Interviewer: One helical glutamate stands out at this site, because the starting nanobody's CDR2 loop gathers around it with backbone hydrogen bonds. It belongs to the small subunit of molybdopterin converting factor from Actinomycetes.

The target sequence is: MAEPGPVSGPRVVVVTLRYYAAARAAAGVDSEKVELPAPATVADALAVGVHRHGDVLERVLRRCSYLLGEVAVHTAATAVTDGDAIDVLPPFAGG

The starting nanobody is: DVQLVESGGGLVQPGGSLRLSCAASESISSIHYLAWYRQGPGEQRELVAVIFKIGLTLYADSVKGRFTISRDNAKNMVYLLMSNLRPEDTAVYYCNRGRLPPWGQGTQVTVSS

Computed backbone of the complex, before any changes:
Amino acid sequence: MAEPGPVSGPRVVVVTLRYYAAARAAAGVDSEKVELPAPATVADALAVGVHRHGDVLERVLRRCSYLLGEVAVHTAATAVTDGDAIDVLPPFAGG
Amino acid sequence: DVQLVESGGGLVQPGGSLRLSCAASESISSIHYLAWYRQGPGEQRELVAVIFKIGLTLYADSVKGRFTISRDNAKNMVYLLMSNLRPEDTAVYYCNRGRLPPWGQGTQVTVSS
């Protein structure tokens, strides 16, 4: 149940970035966890990835689509919650 | 660290335009993430737009197509060009390197007839 539990100070959410194809090559890892101060968005998580892996990942992200769970992400400002996974999907061949 | 100072806010009628500026105290050319956030009355601070180091931009759905973020590395400036403003865009706008303190004073945008 949704409920008005105890209010606490700043919260941290942990999300997993999962990298595919050219994004995996650019990141050098298959996946990684990122910690973010709540409230957080897909864009915030991608920012941590770019900070860690640099311009090569940023360049790949220009053409990527994303899933949050199994749902397509249409805006990077989409909220994330603790335990979410974001799939980073470069375009399929050609392009 | 890098100090970011927002300016360019004001009172504007619905449908109007404004350009916000964010002046950095040192070079932004190597900064991977610069963003505009906003906080309306009684609301939480929310992401508006992001620009990454080599030019990738991302926007909140509520502003997509109306707002444009850009950066000028030579001038150490980040801009937010806001068009077709609505009363719902009324907020204090903040420039930041990723939701982390310290936050600047922000710049007030008020959209009212």
């Amino acid at each position: 149940m949704a409920e008005p539990g105890p209010v606490s100070g700043p919260r941290v959410v942990v999300v997993t970035l999962r990298y595919y194809a050219a994004a995996r090559a650019a990141a050098g890892v298959d996946s990684e966890k990122v910690e973010l101060p709540a409230p957080a968005t897909v864009a915030d998580a991608l920012a941590v990835g770019v900070h860690r892996h640099g311009d090569v990942l940023e360049r790949v992200l220009r053409r990527c689509s994303y899933l949050l769970g199994e749902v397509a992400v249409h805006t990077a400002a989409t909220a994330v919650t603790d335990g979410d996974a974001i799939d980073v999907l470069p375009p399929f061949a050609g392009g | 660290d890098v100090q970011l100072v927002e300016s360019g806010g004001g009172l504007v009628q619905p449908g109007g335009s404004l350009r916000l500026s964010c002046a950095a105290s040192e070079s932004i050319s190597s900064i991977h993430y610069l963003a505009w956030y906003r906080q309306g009355p009684g609301e939480q601070r929310e992401l508006v737009a992001v620009i990454f180091k080599i030019g990738l931009t991302l926007y909140a759905d509520s502003v997509k197509g109306r707002f444009t973020i850009s950066r000028d590395n030579a001038k150490n400036m980040v801009y937010l060009l806001m068009s077709n403003l609505r009363p719902e865009d009324t907020a204090v706008y903040y420039c930041n390197r990723g939701r982390l303190p310290p936050w600047g004073q922000g710049t007030q945008v008020t959209v009212s007839s």

How do they meet?

Designer: That glutamate is target E58, with each chain numbered sequentially rather than by an antibody scheme. Nearby, binder F52 rests on target L46, A47 and V50, while binder K53 and R99 form salt bridges with target D55 and D44, respectively. Every structure and binding verdict here comes from computation, not experiment. Each variant is compared with the parent sequence, the best design so far.

Interviewer: Could I54L+R99N give the binder a tighter hold on the target?

Designer: Yes, a far tighter predicted hold, and this becomes the parent sequence. In CDR2, L54 keeps isoleucine's contacts with target D55, E58, R59 and R62. In CDR3, N99 still touches target D44 but gives up the salt bridge and the contacts with target P39. The contacts don't explain the gain, and neither mutation can be credited alone.

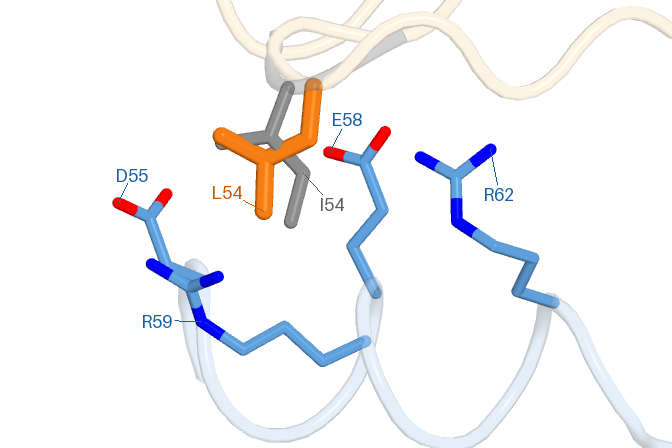
I54L beside target D55, E58, R59 and R62, with the old side chain gray, the new one orange and target residues blue. Here and below, any dashes link polar atoms that lie close in one sampled model; the description keeps to bonds found in a majority of the models.

Interviewer: Is F52Y+N99T a gain-of-affinity variant?

Designer: No, predicted affinity falls sharply. Y52 and T99 add hydrogen bonds to the target backbone at A43 and P37, respectively, while binder L56 loses touch with target L61. Burying a hydroxyl on a largely nonpolar patch may cost more than its bond repays, though threonine could also be responsible.

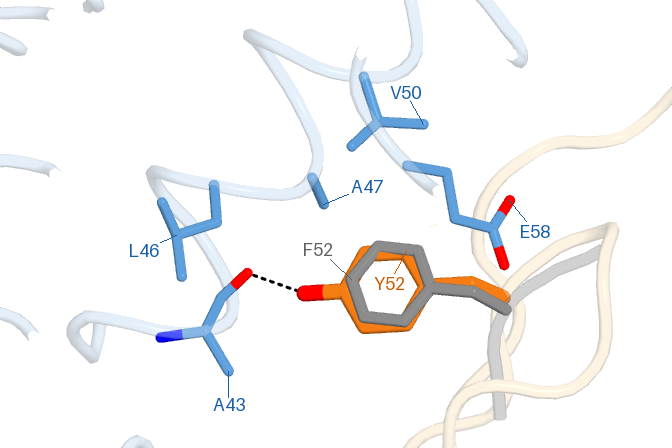
F52Y among target A43, L46, A47, V50 and E58.

Interviewer: Describe the binding consequence of L56G+N99R.

Designer: Decline, a steep one in the prediction, with no reliable placement of the binder. Glycine removes the side chain that lay against target L61 and R62, and may loosen CDR2. Since the starting design accommodates R99, I suspect the glycine more.

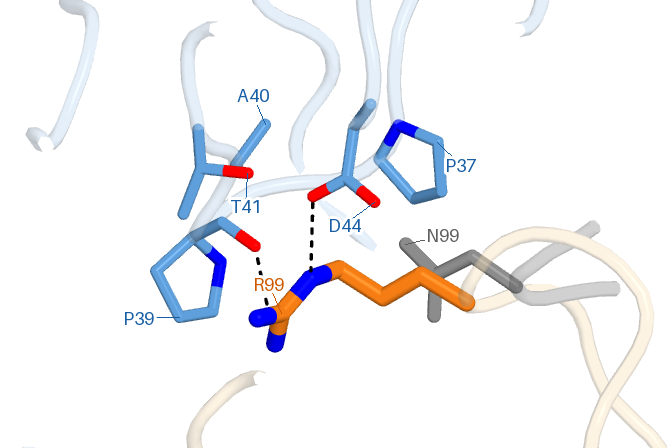
N99R near target P37, P39, T41 and D44.

Interviewer: Good or bad for binding: L54V+L100G?

Designer: Very bad, as modelled, and the binding geometry becomes uncertain. Valine has less reach than the leucine lying across target D55, E58 and R59, and glycine removes the CDR3 side chain touching target P37. Either loss of packing could contribute.

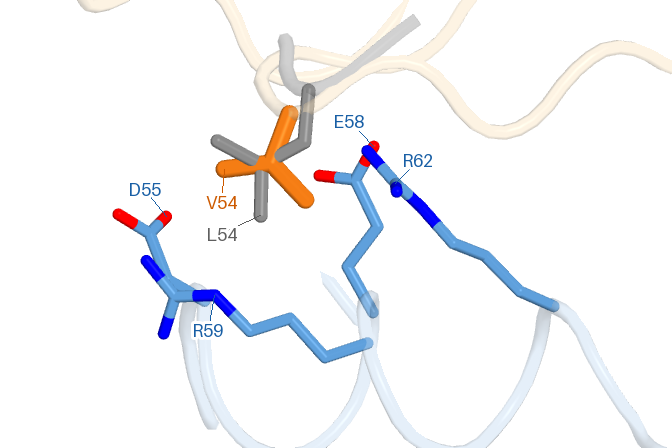
L54V beside target D55, E58, R59 and R62.

Interviewer: Tell me whether Y33F+L100D affects how the binder binds the target.

Designer: It doesn't appear to in the prediction, so the parent sequence stays. In CDR1, F33 still meets target A47 but lacks the hydroxyl that bonded to target D44, and D100 only grazes target P37. That suggests neither the bond nor the leucine contact is essential.

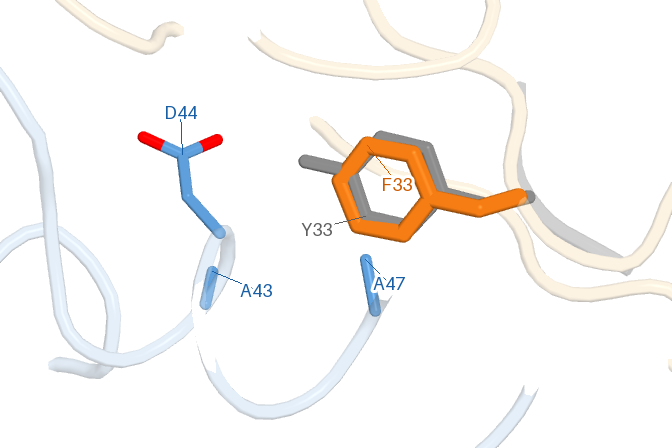
Y33F near target A43, D44 and A47.

Interviewer: Could H32Y+V50M tighten the hold?

Designer: Yes, the computed hold is much tighter, and both mutations carry forward. Y32 in CDR1 keeps histidine's contacts with target V50 and G54 and adds H51. The binder's own V50, in CDR2, hardly reached target A43, whereas methionine settles against both A43 and A47. Fuller coverage of this helix plausibly outweighs the loss of binder Y33's bond to target D44, though the two contributions can't be separated.

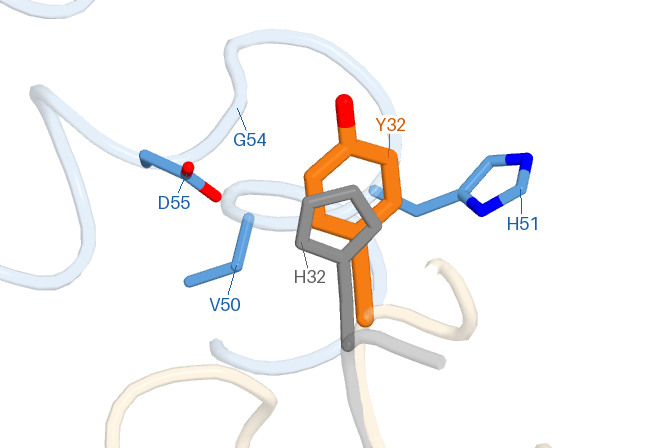
H32Y beside target V50, H51, G54 and D55.

Interviewer: Is F52M a gain-of-affinity mutation?

Designer: No, it reduces predicted affinity. Methionine touches target A47, V50 and E58 as phenylalanine does, and even adds L46. A flat, rigid ring may simply fit this surface better than a flexible chain that must be held still on binding.

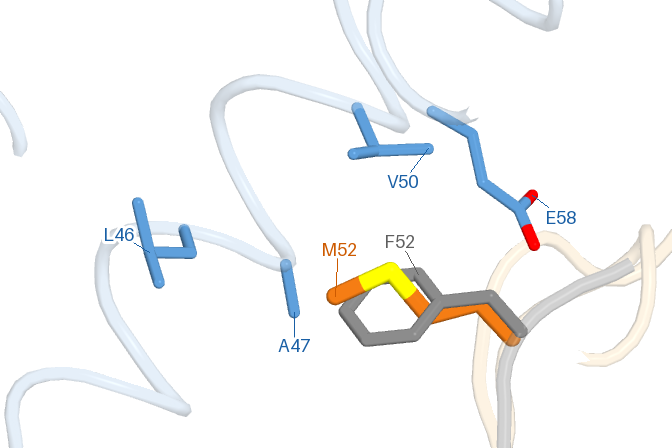
F52M among target L46, A47, V50 and E58.

Interviewer: What follows from M50V+N99E?

Designer: Decline, predicted to be large, with no trustworthy arrangement of the complex. Valine withdraws methionine's reach toward target A43 and A47. In the parent sequence, N99 now hydrogen-bonds to the target backbone at P37 and P39 and sits against D44, so glutamate would probably face repulsion there. Both mutations may hurt.

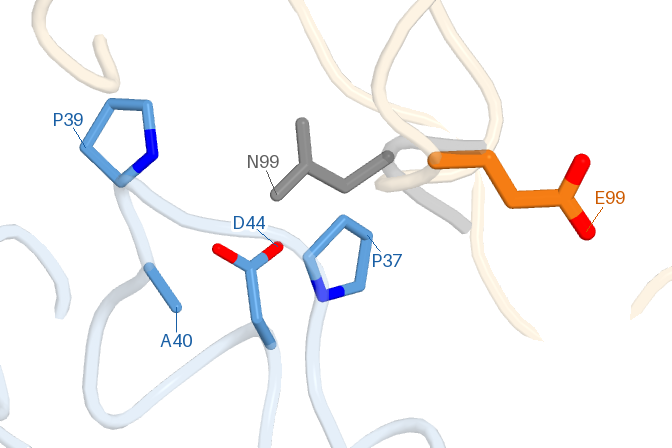
N99E near target P37, P39, A40 and D44.

Interviewer: Is K53R+L58A good or bad for binding?

Designer: Bad, by the prediction. R53 preserves the salt bridge to target D55 but not lysine's close packing there. Binder A58, in CDR2, scarcely reaches target A43 and A76, which leucine covered. In the framework, L47 gains contact with target T41, while D61 loses its backbone bond to target T75. Looser packing at either mutated position could explain the drop.

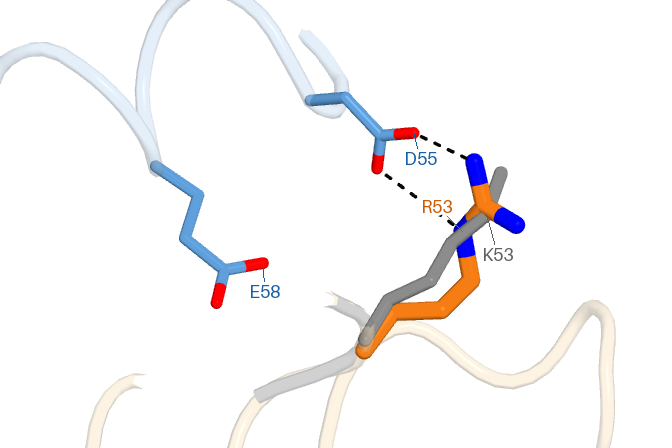
K53R beside target D55 and E58.

Interviewer: Does N99Y affect binding?

Designer: It seems to: modelled binding weakens. Tyrosine leans on target P37 and P39 and keeps the bond to the P39 backbone, but loses asparagine's bond to P37 and its contact with target D44. A compact amide apparently suits this spot better than a large ring.

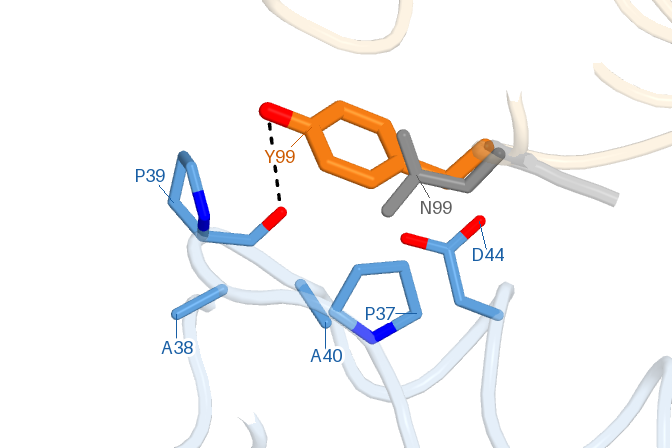
N99Y near target P37, A38, P39, A40 and D44.

Interviewer: Could K53E give a tighter hold?

Designer: No, a far looser one is expected. The backbone bond to target E58 survives, but the salt bridge with target D55 gives way to two neighbouring negative charges. With only one mutation involved, this is good evidence that the charge matters.

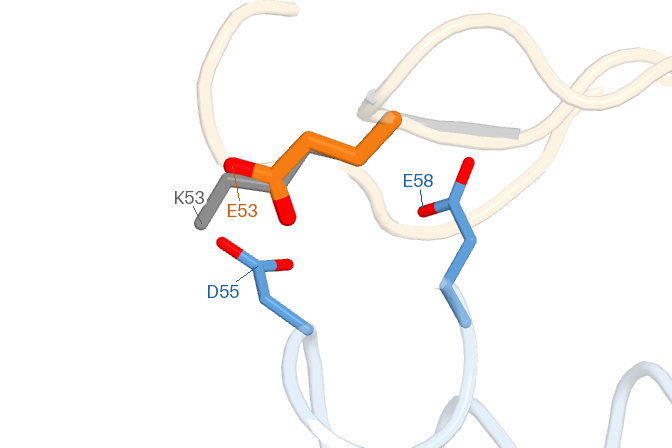
K53E beside target D55 and E58.

Interviewer: Does Y33S gain affinity?

Designer: Yes, predicted affinity improves, and S33 joins the parent sequence. Tyrosine rested on target A47, which serine only brushes, and binder L100 loses contact with target P37. Those losses don't explain an improvement. Perhaps the smaller residue lets its neighbours settle more comfortably, but that is conjecture.

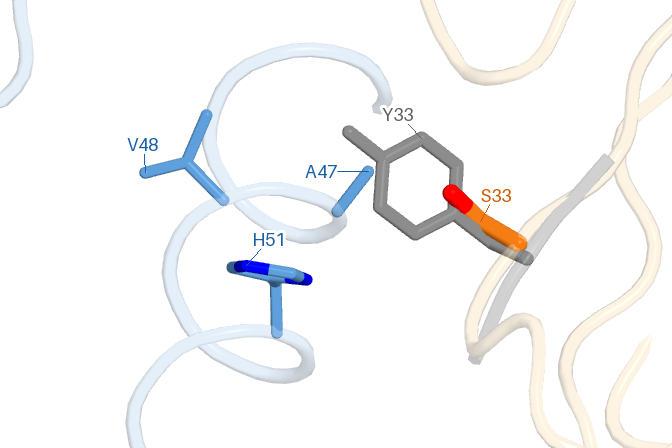
Y33S near target A47, V48 and H51.

Interviewer: Sum up the effect of Y32I+G98R.

Designer: Decline, as computed. I32 retains target V50 and H51 but loses G54. In CDR3, G98 only skimmed target D44, and arginine does little more at target H51. Binder L100 regains target P37, yet reduced coverage at 32, or bulk and charge without a partner at 98, may cost more.

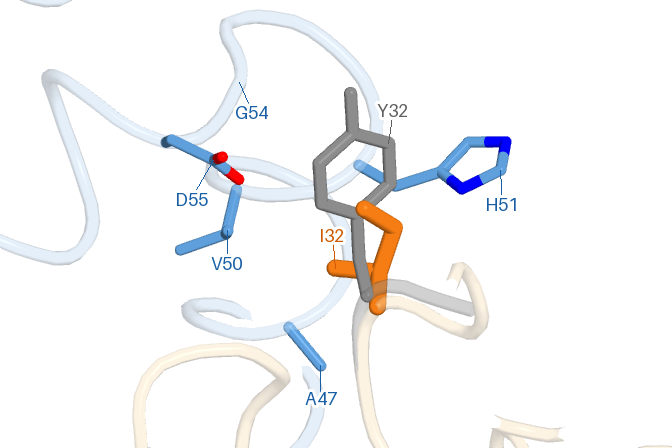
Y32I beside target A47, V50, H51 and G54.

Interviewer: Good or bad for binding: L56R?

Designer: Bad by a wide predicted margin, and no dependable binding mode emerges. Leucine nestles against target E58, L61 and R62, with a backbone bond to E58. Arginine would put a long, charged group beside a leucine and another arginine, so I infer that this position needs nonpolar packing despite the nearby glutamate.

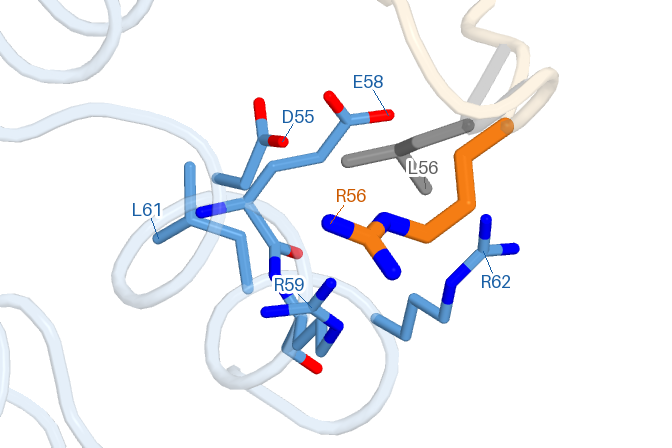
L56R laid onto the parent sequence's pose, near target E58, L61 and R62.

Interviewer: Tell me whether F52N affects binding.

Designer: It seems to: predicted binding weakens greatly, and the binder can't be placed with confidence. Phenylalanine covers target L46, A47, V50 and E58 in the parent sequence. Small, polar asparagine probably can't replace that surface, which fits the milder decline with hydrophobic methionine.

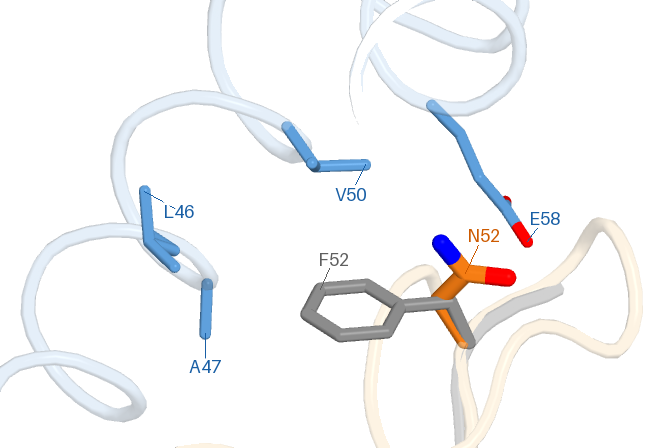
F52N laid onto the parent sequence's pose, among target L46, A47, V50 and E58.

Interviewer: Could Y32F+L58M tighten the hold?

Designer: No, the modelled hold stays similar, and neither mutation is kept. F32 meets target V50, H51 and G54 just as tyrosine does, suggesting the hydroxyl is dispensable. M58 keeps target A43 and A76 and picks up L46, but binder F52 loses that same residue, so the exchange may be even.

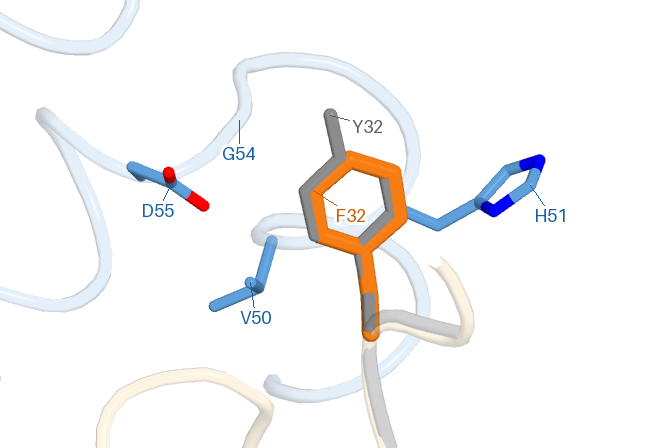
Y32F beside target V50, H51, G54 and D55.

Interviewer: Is Y32F+K53H a gain-of-affinity variant?

Designer: No, computed affinity drops. F32 again keeps tyrosine's contacts. H53 still touches target D55 and keeps the backbone bond to target E58, but a hydrogen bond replaces the salt bridge. Histidine is mostly uncharged at neutral pH, and Y32F seems tolerated in the previous variant, so the lost charge is the likelier cause.

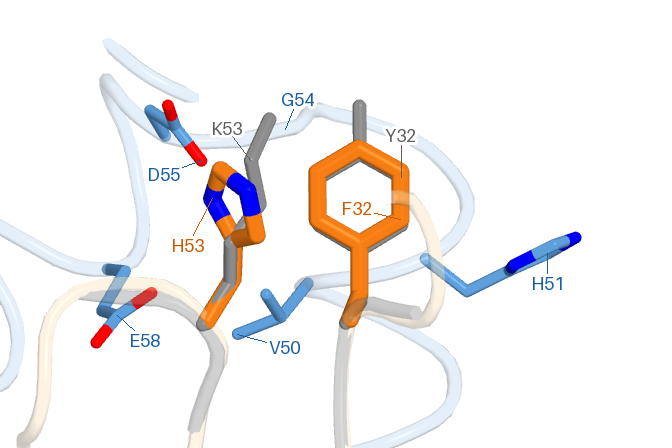
Y32F+K53H near target V50, H51, G54, D55 and E58.

Interviewer: Which design comes out best overall?

Designer: The one carrying H32Y+Y33S+V50M+I54L+R99N. It is predicted to bind far better than the start, with a confidently modelled interface.

Its sequence is: DVQLVESGGGLVQPGGSLRLSCAASESISSIYSLAWYRQGPGEQRELVAMIFKLGLTLYADSVKGRFTISRDNAKNMVYLLMSNLRPEDTAVYYCNRGNLPPWGQGTQVTVSS

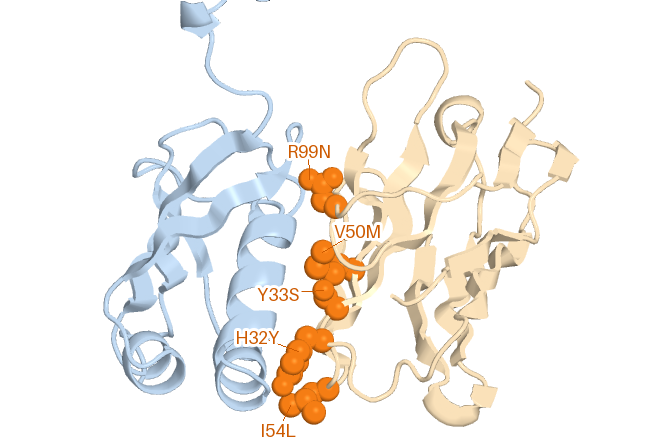
The whole final complex, with the target pale blue, the binder pale orange and side chains that differ from the start as orange spheres.

Interviewer: What does this target want from a binder?

Designer: The predictions favor an interface carried by CDR2, with binder residues 53 to 56 making backbone hydrogen bonds to target E58. Around those, they favor phenylalanine at 52 on the nonpolar helix face, lysine at 53 opposite target D55, and leucine at 56 against target L61 and R62. Leucine at 54, methionine at 50, a sizeable hydrophobic residue at 58 and an aromatic ring at 32 also look suitable, though that evidence comes from paired mutations.

Elsewhere on the binder, smaller can be better. Serine is preferred to tyrosine at 33, and asparagine at 99 hydrogen-bonds to target D44 and the backbone of P37 and P39 in the final design. The predictions argue against negative charge at 53 and probably 99, a polar or flexible replacement for F52, arginine or probably glycine at 56, and a bulky ring at 99. An added contact or hydrogen bond is not enough on its own to improve predicted binding.